# Side-chain variation in a minibinder against a Citrus Bet v I family protein

The target was a Bet v I/Major latex protein domain-containing protein from Citrus.

Target sequence: MGVMRFEKEVSAAVAPSRMFKAFFLEAHNFLPKLVPQAIKSVEILQGDGGAGSIKITNFADGGNFNYAKHRIDELDKDNFRCKYTVIEGDMLGTILESIIYDVKFEASGNGGSICKVASEFHTKGDQEIKEEALKEAEEKAMGLHKIVEAHLLANPDLYA

Starting binder sequence: SEEKKKIKKQIEKFEDFFEKLFGAVVEDIEKNGGKNADKQAAALLYLYQMFLPYLIVLYWQLYN

Predicted structure:
Amino acid sequence: MGVMRFEKEVSAAVAPSRMFKAFFLEAHNFLPKLVPQAIKSVEILQGDGGAGSIKITNFADGGNFNYAKHRIDELDKDNFRCKYTVIEGDMLGTILESIIYDVKFEASGNGGSICKVASEFHTKGDQEIKEEALKEAEEKAMGLHKIVEAHLLANPDLYA
Amino acid sequence: SEEKKKIKKQIEKFEDFFEKLFGAVVEDIEKNGGKNADKQAAALLYLYQMFLPYLIVLYWQLYN
Repeated sequence: MGVMRFEKEVSAAVAPSRMFKAFFLEAHNFLPKLVPQAIKSVEILQGDGGAGSIKITNFADGGNFNYAKHRIDELDKDNFRCKYTVIEGDMLGTILESIIYDVKFEASGNGGSICKVASEFHTKGDQEIKEEALKEAEEKAMGLHKIVEAHLLANPDLYA
Repeated sequence: SEEKKKIKKQIEKFEDFFEKLFGAVVEDIEKNGGKNADKQAAALLYLYQMFLPYLIVLYWQLYN
């Protein structure tokens, strides 16, 4: 069984407690409204949202991907950290067995956050994913995030 | 190869779809500004996390 690990940091102009609350505690309330083209619903299937809970994200796209199911492994409200595992979803089944995320929000010193994302990809059998493929996929995904960041930098009055 | 050409097209289609989703967050930033800063930042990170595995599978297919 293969395991591949990445770590990445993303900056946000929002305090760690607010990032943690929005991302882990309130996403089911606002995501379908903010990005209805992608997210149909986020639901708690089991538990209260804390450790041991199971959540499902149902995607709005009827053709390419339908859902992802997460188990909350650890939820640390005092340190704004959550460890959770993708246990079912359309992205699993060919090469990926499971994905473990460990996300922590720390103060950046200017009222914002540093979002530390540790990812652990577990492959089926003894299969491996070439490091180059993982890096290209991650860079492509983060590149889209950076487009929004560049827009904010070019238009500083948007958050004024 | 023919197979790799098809995979590259799938990656491009996924990227176009993903750009539209990030564009929706940009539109909310332009409309609401800092009132929704926490939701906007959380949505960007959520979209990144949710779609990364799909890109990994596609790029894995491309390199194999």

Every structure and binding effect described here was predicted by computation, not measured.

## 1. D38H and L55V

For D38H with L55V, the model expected binding to fall. In the binder's second helix, histidine replaced the salt bridge from D38 to target R18 with a hydrogen bond. L55 had rested against target A137, K140 and A141, whereas the shorter valine only grazed K140. Either the lost charge pairing or the reduced packing could have been responsible. The starting sequence remained the working design.

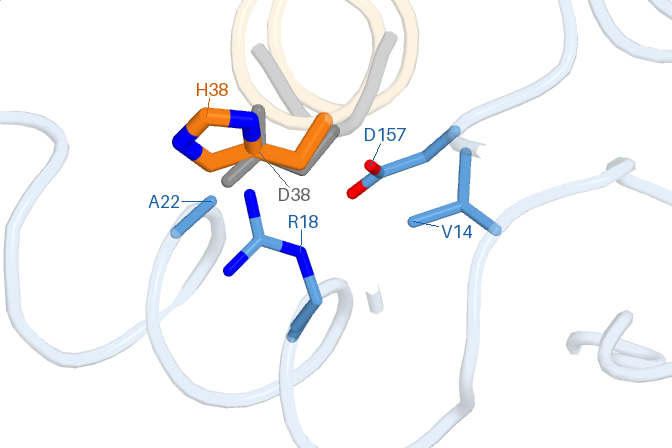
D38H near target R18 and A22, with the old side chain gray, the new one orange and target residues blue. Each close-up shows one of several predicted models, with close polar atoms joined by dashes; the description keeps to bonds found in a majority of the models.

## 2. Y48W, F51W and I56W

Once Y48W, F51W and I56W were made, the predicted interaction was undermined. Y48 had hydrogen-bonded to target E138 and lain against A141 and M142; tryptophan met target K8, L144 and H145 instead. Binder position 51 went from marginal contact to none that persisted, while W56 added target M4 and L96. Three bulky rings may have crowded the second helix, and the mutant was set aside.

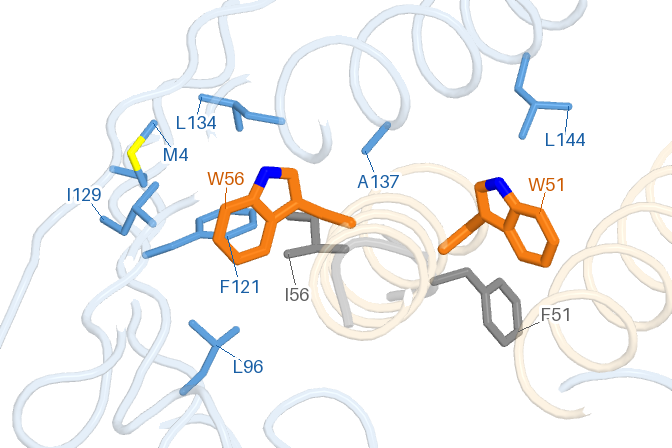
I56W and F51W, with target residues including M4, L96, F121 and L134.

## 3. A37K and K39R

With A37K and K39R swapped in, the mutant was predicted to bind much like the working design. K37 kept alanine's contact with target Y159 and also reached V14, while R39 lay against target F30 as lysine had. Neither formed a salt bridge with the target, which may explain the lack of benefit. Neither was retained.

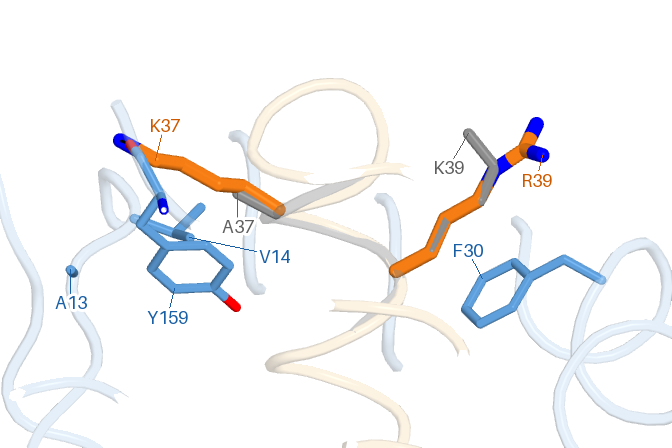
A37K and K39R beside target V14, F30 and Y159.

## 4. F18M and L21G

Following F18M and L21G, the modelled complex showed greatly improved binding. In the first helix, flexible methionine kept phenylalanine's contact with target A141 and added L144. L21 had pressed on target Q37 and A38, whereas glycine only brushed V35 and A38.

Nearby, binder F14 gained target G63, and binder F17 gained target A60 and G62. Removing bulk may have let the helix settle against this loop, although neither mutation was tested alone. Both entered the working design.

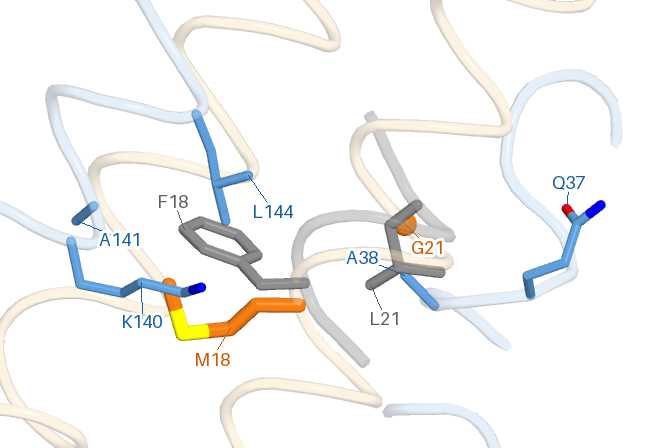
F18M and L21G with target Q37, A38, K140, A141 and L144.

## 5. Y46F and Y48H

The change to Y46F and Y48H left the predicted hold neither tighter nor looser. F46 lost tyrosine's hydrogen bond to target T57 but still lay against F23, L31 and T57, suggesting that the hydroxyl was dispensable. H48 traded the bond to target E138 for bonds to K8 and H145. Unlike the earlier tryptophan, it stayed on target A141 and M142. The working design was unchanged.

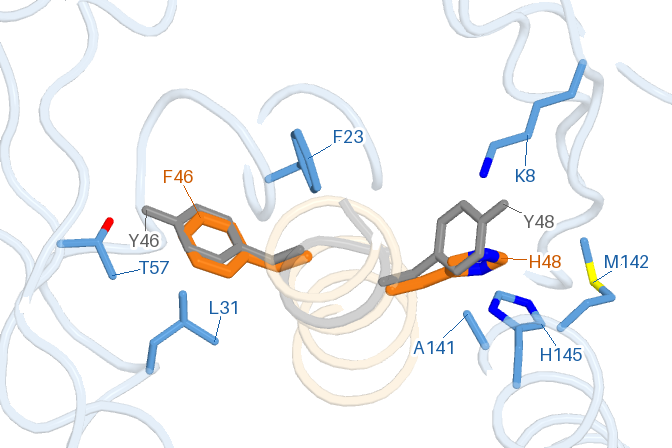
Y46F and Y48H among target K8, F23, T57, M142 and H145.

## 6. A24E, V26E and W60S

For A24E, V26E and W60S, binding was expected to hold steady. A24 had touched only target V35; glutamate also reached P36 and hydrogen-bonded to the side chain and backbone of Q37. E26 gained a hydrogen bond to target H151 but lost valine's contact with V148, and S60 gave up most of tryptophan's packing against target I95 and I129. Polar gains may have offset nonpolar losses. The mutant was not adopted.

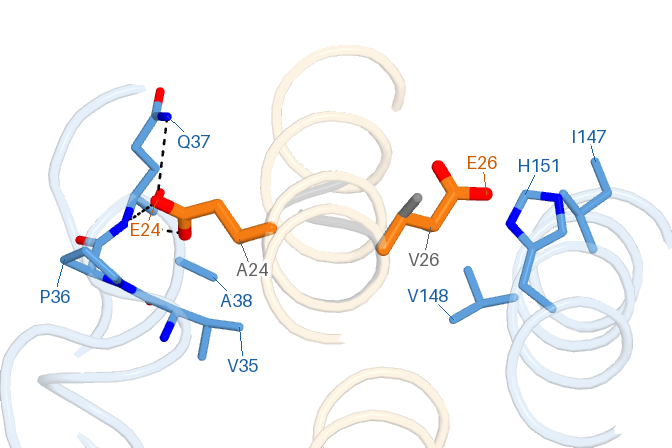
A24E and V26E near target P36, Q37, V148 and H151.

## 7. E27R, D38T and A43L

Once E27R, D38T and A43L were made, the computed interaction was preserved. Binder position 27 remained at the fringe of target Q37, and T38 replaced the salt bridge to target R18 with a hydrogen bond. L43 settled against target L31, L34 and V35, which alanine had scarcely reached. The added packing may have balanced the lost charge, or both may have mattered little. None was kept.

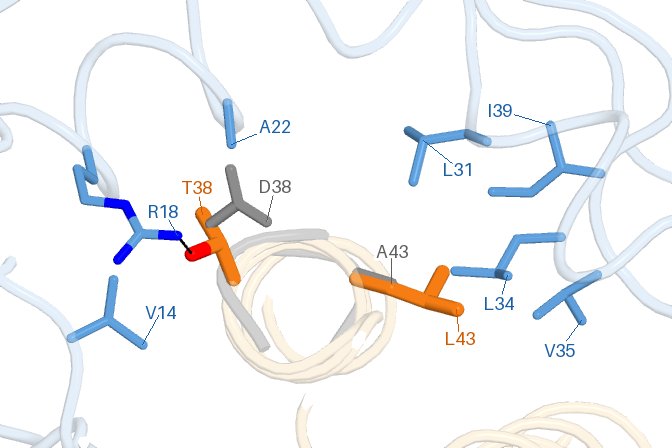
D38T and A43L with target R18, L31, L34 and V35.

## 8. Q49G and Y54K

Swapping in Q49G and Y54K gave a binder predicted to match the working design. Glycine lost glutamine's packing and its hydrogen bond to target Y84, although the bond from the binder's backbone to target Y101 survived. K54 stayed against target F65 and M91, bonding to the backbone of D90 instead of N64. The contacts did not explain why glutamine was so easily spared. Neither mutation went forward.

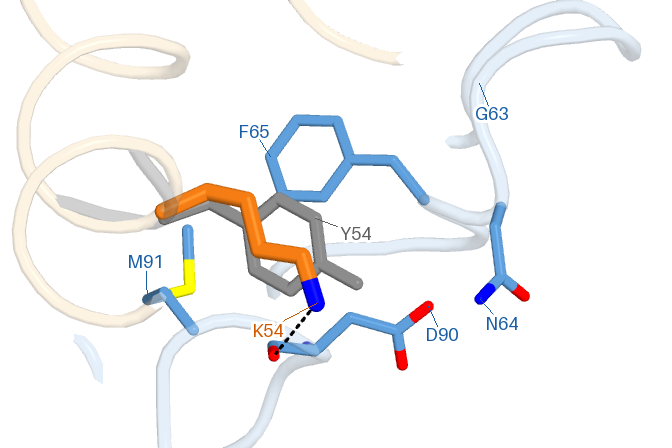
Y54K among target N64, F65, D90 and M91.

## 9. Q40I and L44F

Following Q40I and L44F, the modelled complex showed impaired binding. I40 largely lost glutamine's contact with target L152. F44 remained against target H145 and V148 but lacked leucine's contact with E149. A rigid ring may have fitted poorly against this target helix, though the isoleucine could also have been at fault. Both were dropped.

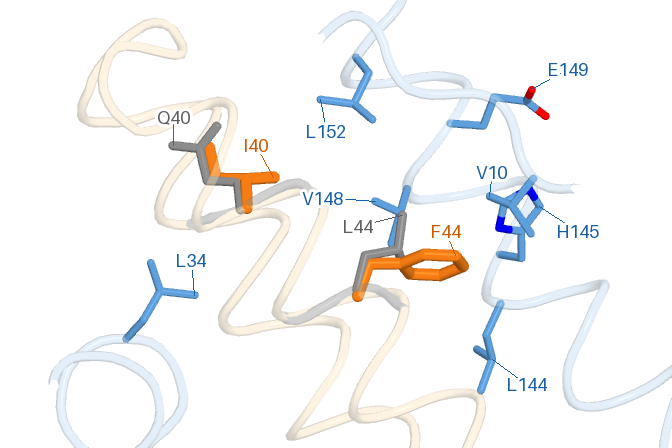
L44F and Q40I near target H145, V148, E149 and L152.

## 10. E15Y and A43I

The mutations E15Y and A43I had no clear effect on the predicted hold. Y15 kept glutamate's contact with target K140 and added L144, while the salt bridge from binder E19 to target K140 disappeared. I43 covered target F30, L31, L34 and V35. As with leucine, filling this hydrophobic patch came with no net gain, and the working design stood.

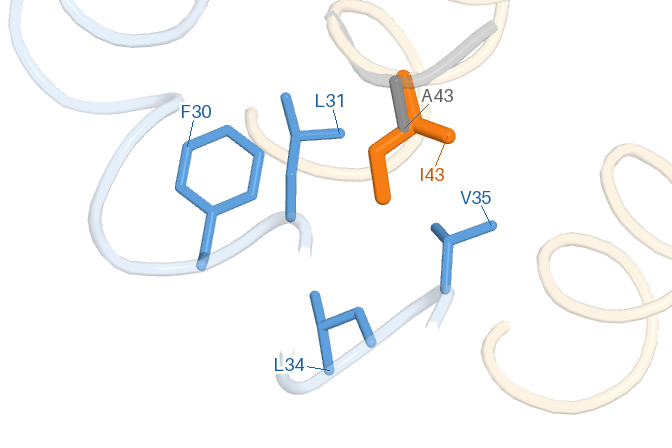
A43I beside target F30, L31, L34 and V35.

## 11. L44I and Y54K

For L44I with Y54K, the model expected binding to stay level. Isoleucine, the same size as leucine, kept target H145 and V148 and exchanged E149 for L152. K54 lost tyrosine's bond to the backbone of target N64, this time without a replacement. Its aliphatic stem may have sufficed to cover target F65 and M91. The pair was not retained.

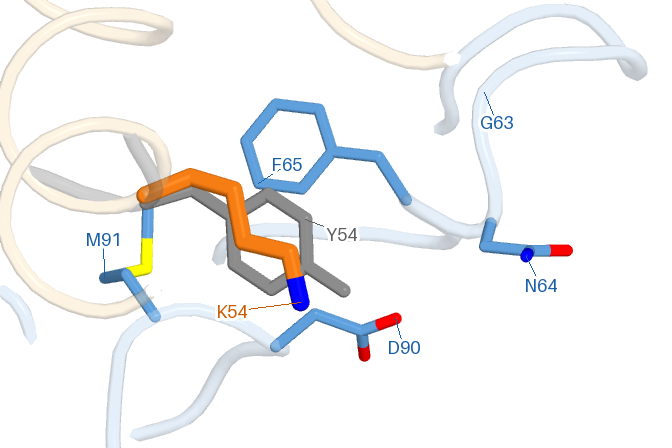
Y54K with target G63, N64, F65, D90 and M91.

## 12. V26I and Q49S

With V26I and Q49S in place, the predicted interaction was maintained. Isoleucine met target V148 and H151 just as valine had. Serine, like glycine, lost the bond to target Y84 while its backbone still bonded to target Y101, again suggesting that the glutamine side chain contributed little. The working design stayed as it was.

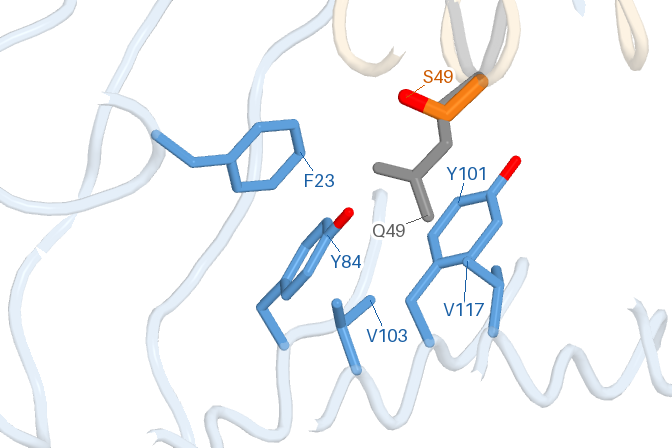
Q49S near target Y84, Y101 and V103.

## 13. Y54F and W60T

After Y54F and W60T were swapped in, computed binding ended up about the same. F54 could not hydrogen-bond to target N64, but it kept F65, D90 and M91 and added F59. T60 retained tryptophan's contact with target I95 and lost I129. Neither the tyrosine hydroxyl nor the large indole appeared essential, and neither mutation was carried on.

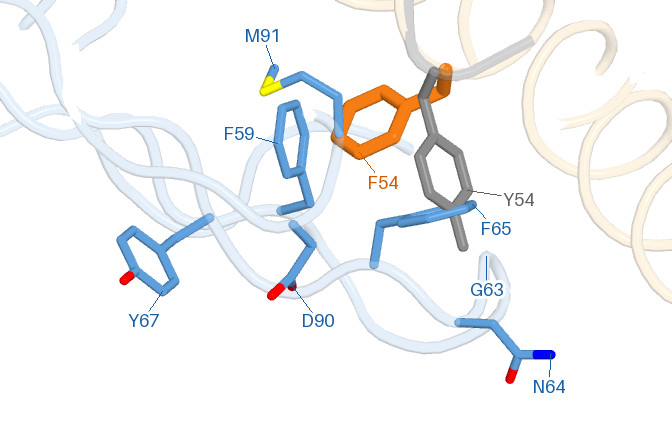
Y54F among target F59, N64, F65, D90 and M91.

## 14. M18L, A24I and Y63N

Following M18L, A24I and Y63N, the complex showed weaker predicted binding. Branched L18 kept target L144 but lost methionine's contact with A141, while I24 added target Q37. Y63 had lain along target E132, A133 and E136 and hydrogen-bonded to E136; the short asparagine hardly reached that helix. This was the most visible loss and a plausible cause, though not an isolated one. The mutant was discarded.

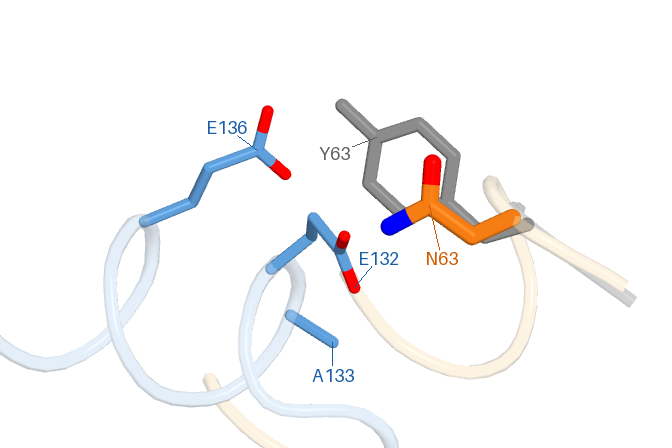
Y63N opposite target E132, A133 and E136.

## 15. E15P, E19S and L45F

The change to E15P, E19S and L45F loosened the predicted hold. P15 lost glutamate's contact with target K140, and S19 lost the salt bridge to the same lysine. F45 extended leucine's contacts in a hydrophobic pocket, adding target V10, M19, V103 and V117. Proline, which lacks a backbone amide hydrogen, may have disturbed the first helix, or the ring may have overfilled the pocket. None was kept.

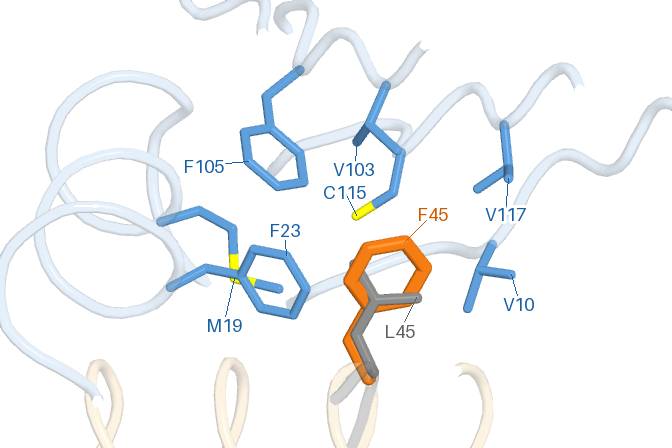
L45F surrounded by target V10, M19, F23, V103, F105, C115 and V117.

## 16. A24E, K39A and L44S

For A24E, K39A and L44S, the model expected binding to rise. E24 again hydrogen-bonded to target Q37, and A39 preserved lysine's contact with target F30. Where leucine had simply leaned on target H145, S44 hydrogen-bonded to it while still touching V148.

Binder V25 and A43 also gained target L34, and binder L45 gained target V10, suggesting that smaller side chains allowed a closer fit. No mutation could be credited alone, and all three joined the working design.

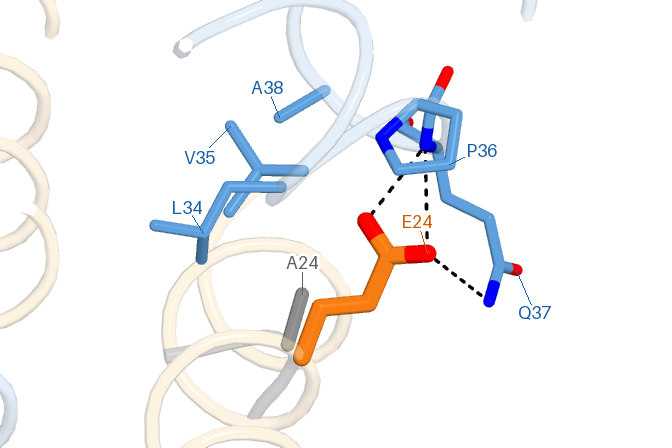
A24E beside target V35, P36 and Q37.

## 17. E19V and E24L

Once E19V and E24L were made, the modelled interaction remained comparable to that of the new working design. V19 kept target L144 but lost the salt bridge to K140, which binder E15 took over. L24 stayed against target V35 and Q37 without glutamate's hydrogen bonds, suggesting that those bonds were not decisive. Neither mutation was adopted.

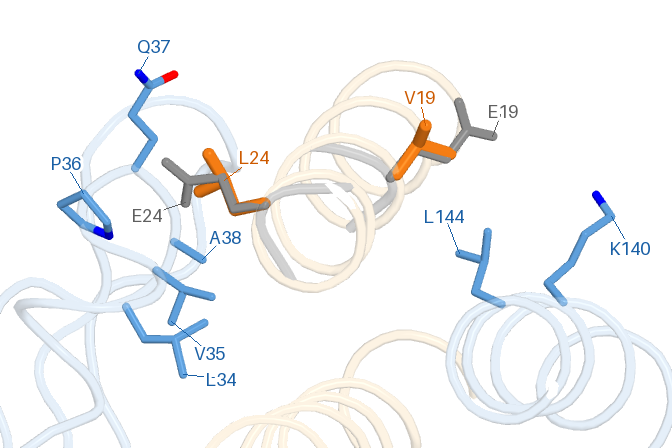
E24L and E19V with target V35, Q37, K140 and L144.

## The final design and the target's preferences

The best design was mutant 16, which carried F18M, L21G, A24E, K39A and L44S and was predicted to bind far better than the start.

Final binder sequence: SEEKKKIKKQIEKFEDFMEKGFGEVVEDIEKNGGKNADAQAAASLYLYQMFLPYLIVLYWQLYN

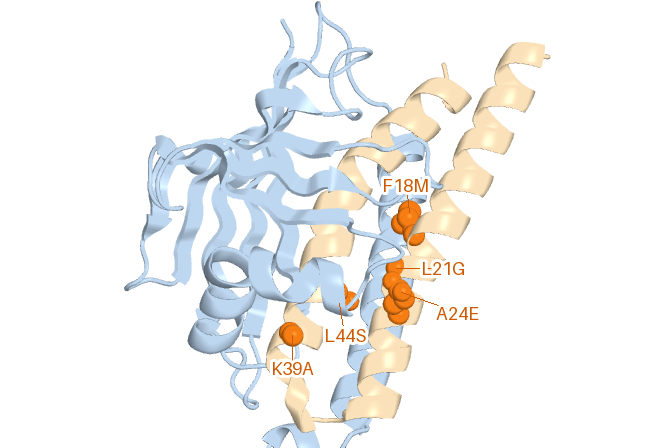
The final complex, with the target pale blue, the binder pale orange and side chains that differ from the start as orange spheres.

The predictions favored a largely hydrophobic interface with small residues at selected points. On the binder's first helix, aromatic F14 and F17 met the target loop around G63, and F22 lay against target L144, H145 and V148. The largest gain paired flexible methionine at binder position 18 with glycine at 21.

On the second helix, the favored arrangement put small, polar S44 beside target H145, aliphatic L45 in the pocket by target F23 and F105, and a ring at 46 against target L31. Tyrosine or histidine suited position 48, while L55, I56 and Y63 covered the target helix from E132 to K140. Binder positions 24, 26, 39, 43, 49, 54 and 60 tolerated varied side chains.

The predictions disfavored combinations containing several tryptophans in the second helix, phenylalanine at 44 or 45, proline at 15, or shorter side chains at 55 or 63, although none of these was tested as a single mutation. Overall, they favored relieving bulk over simply adding contacts.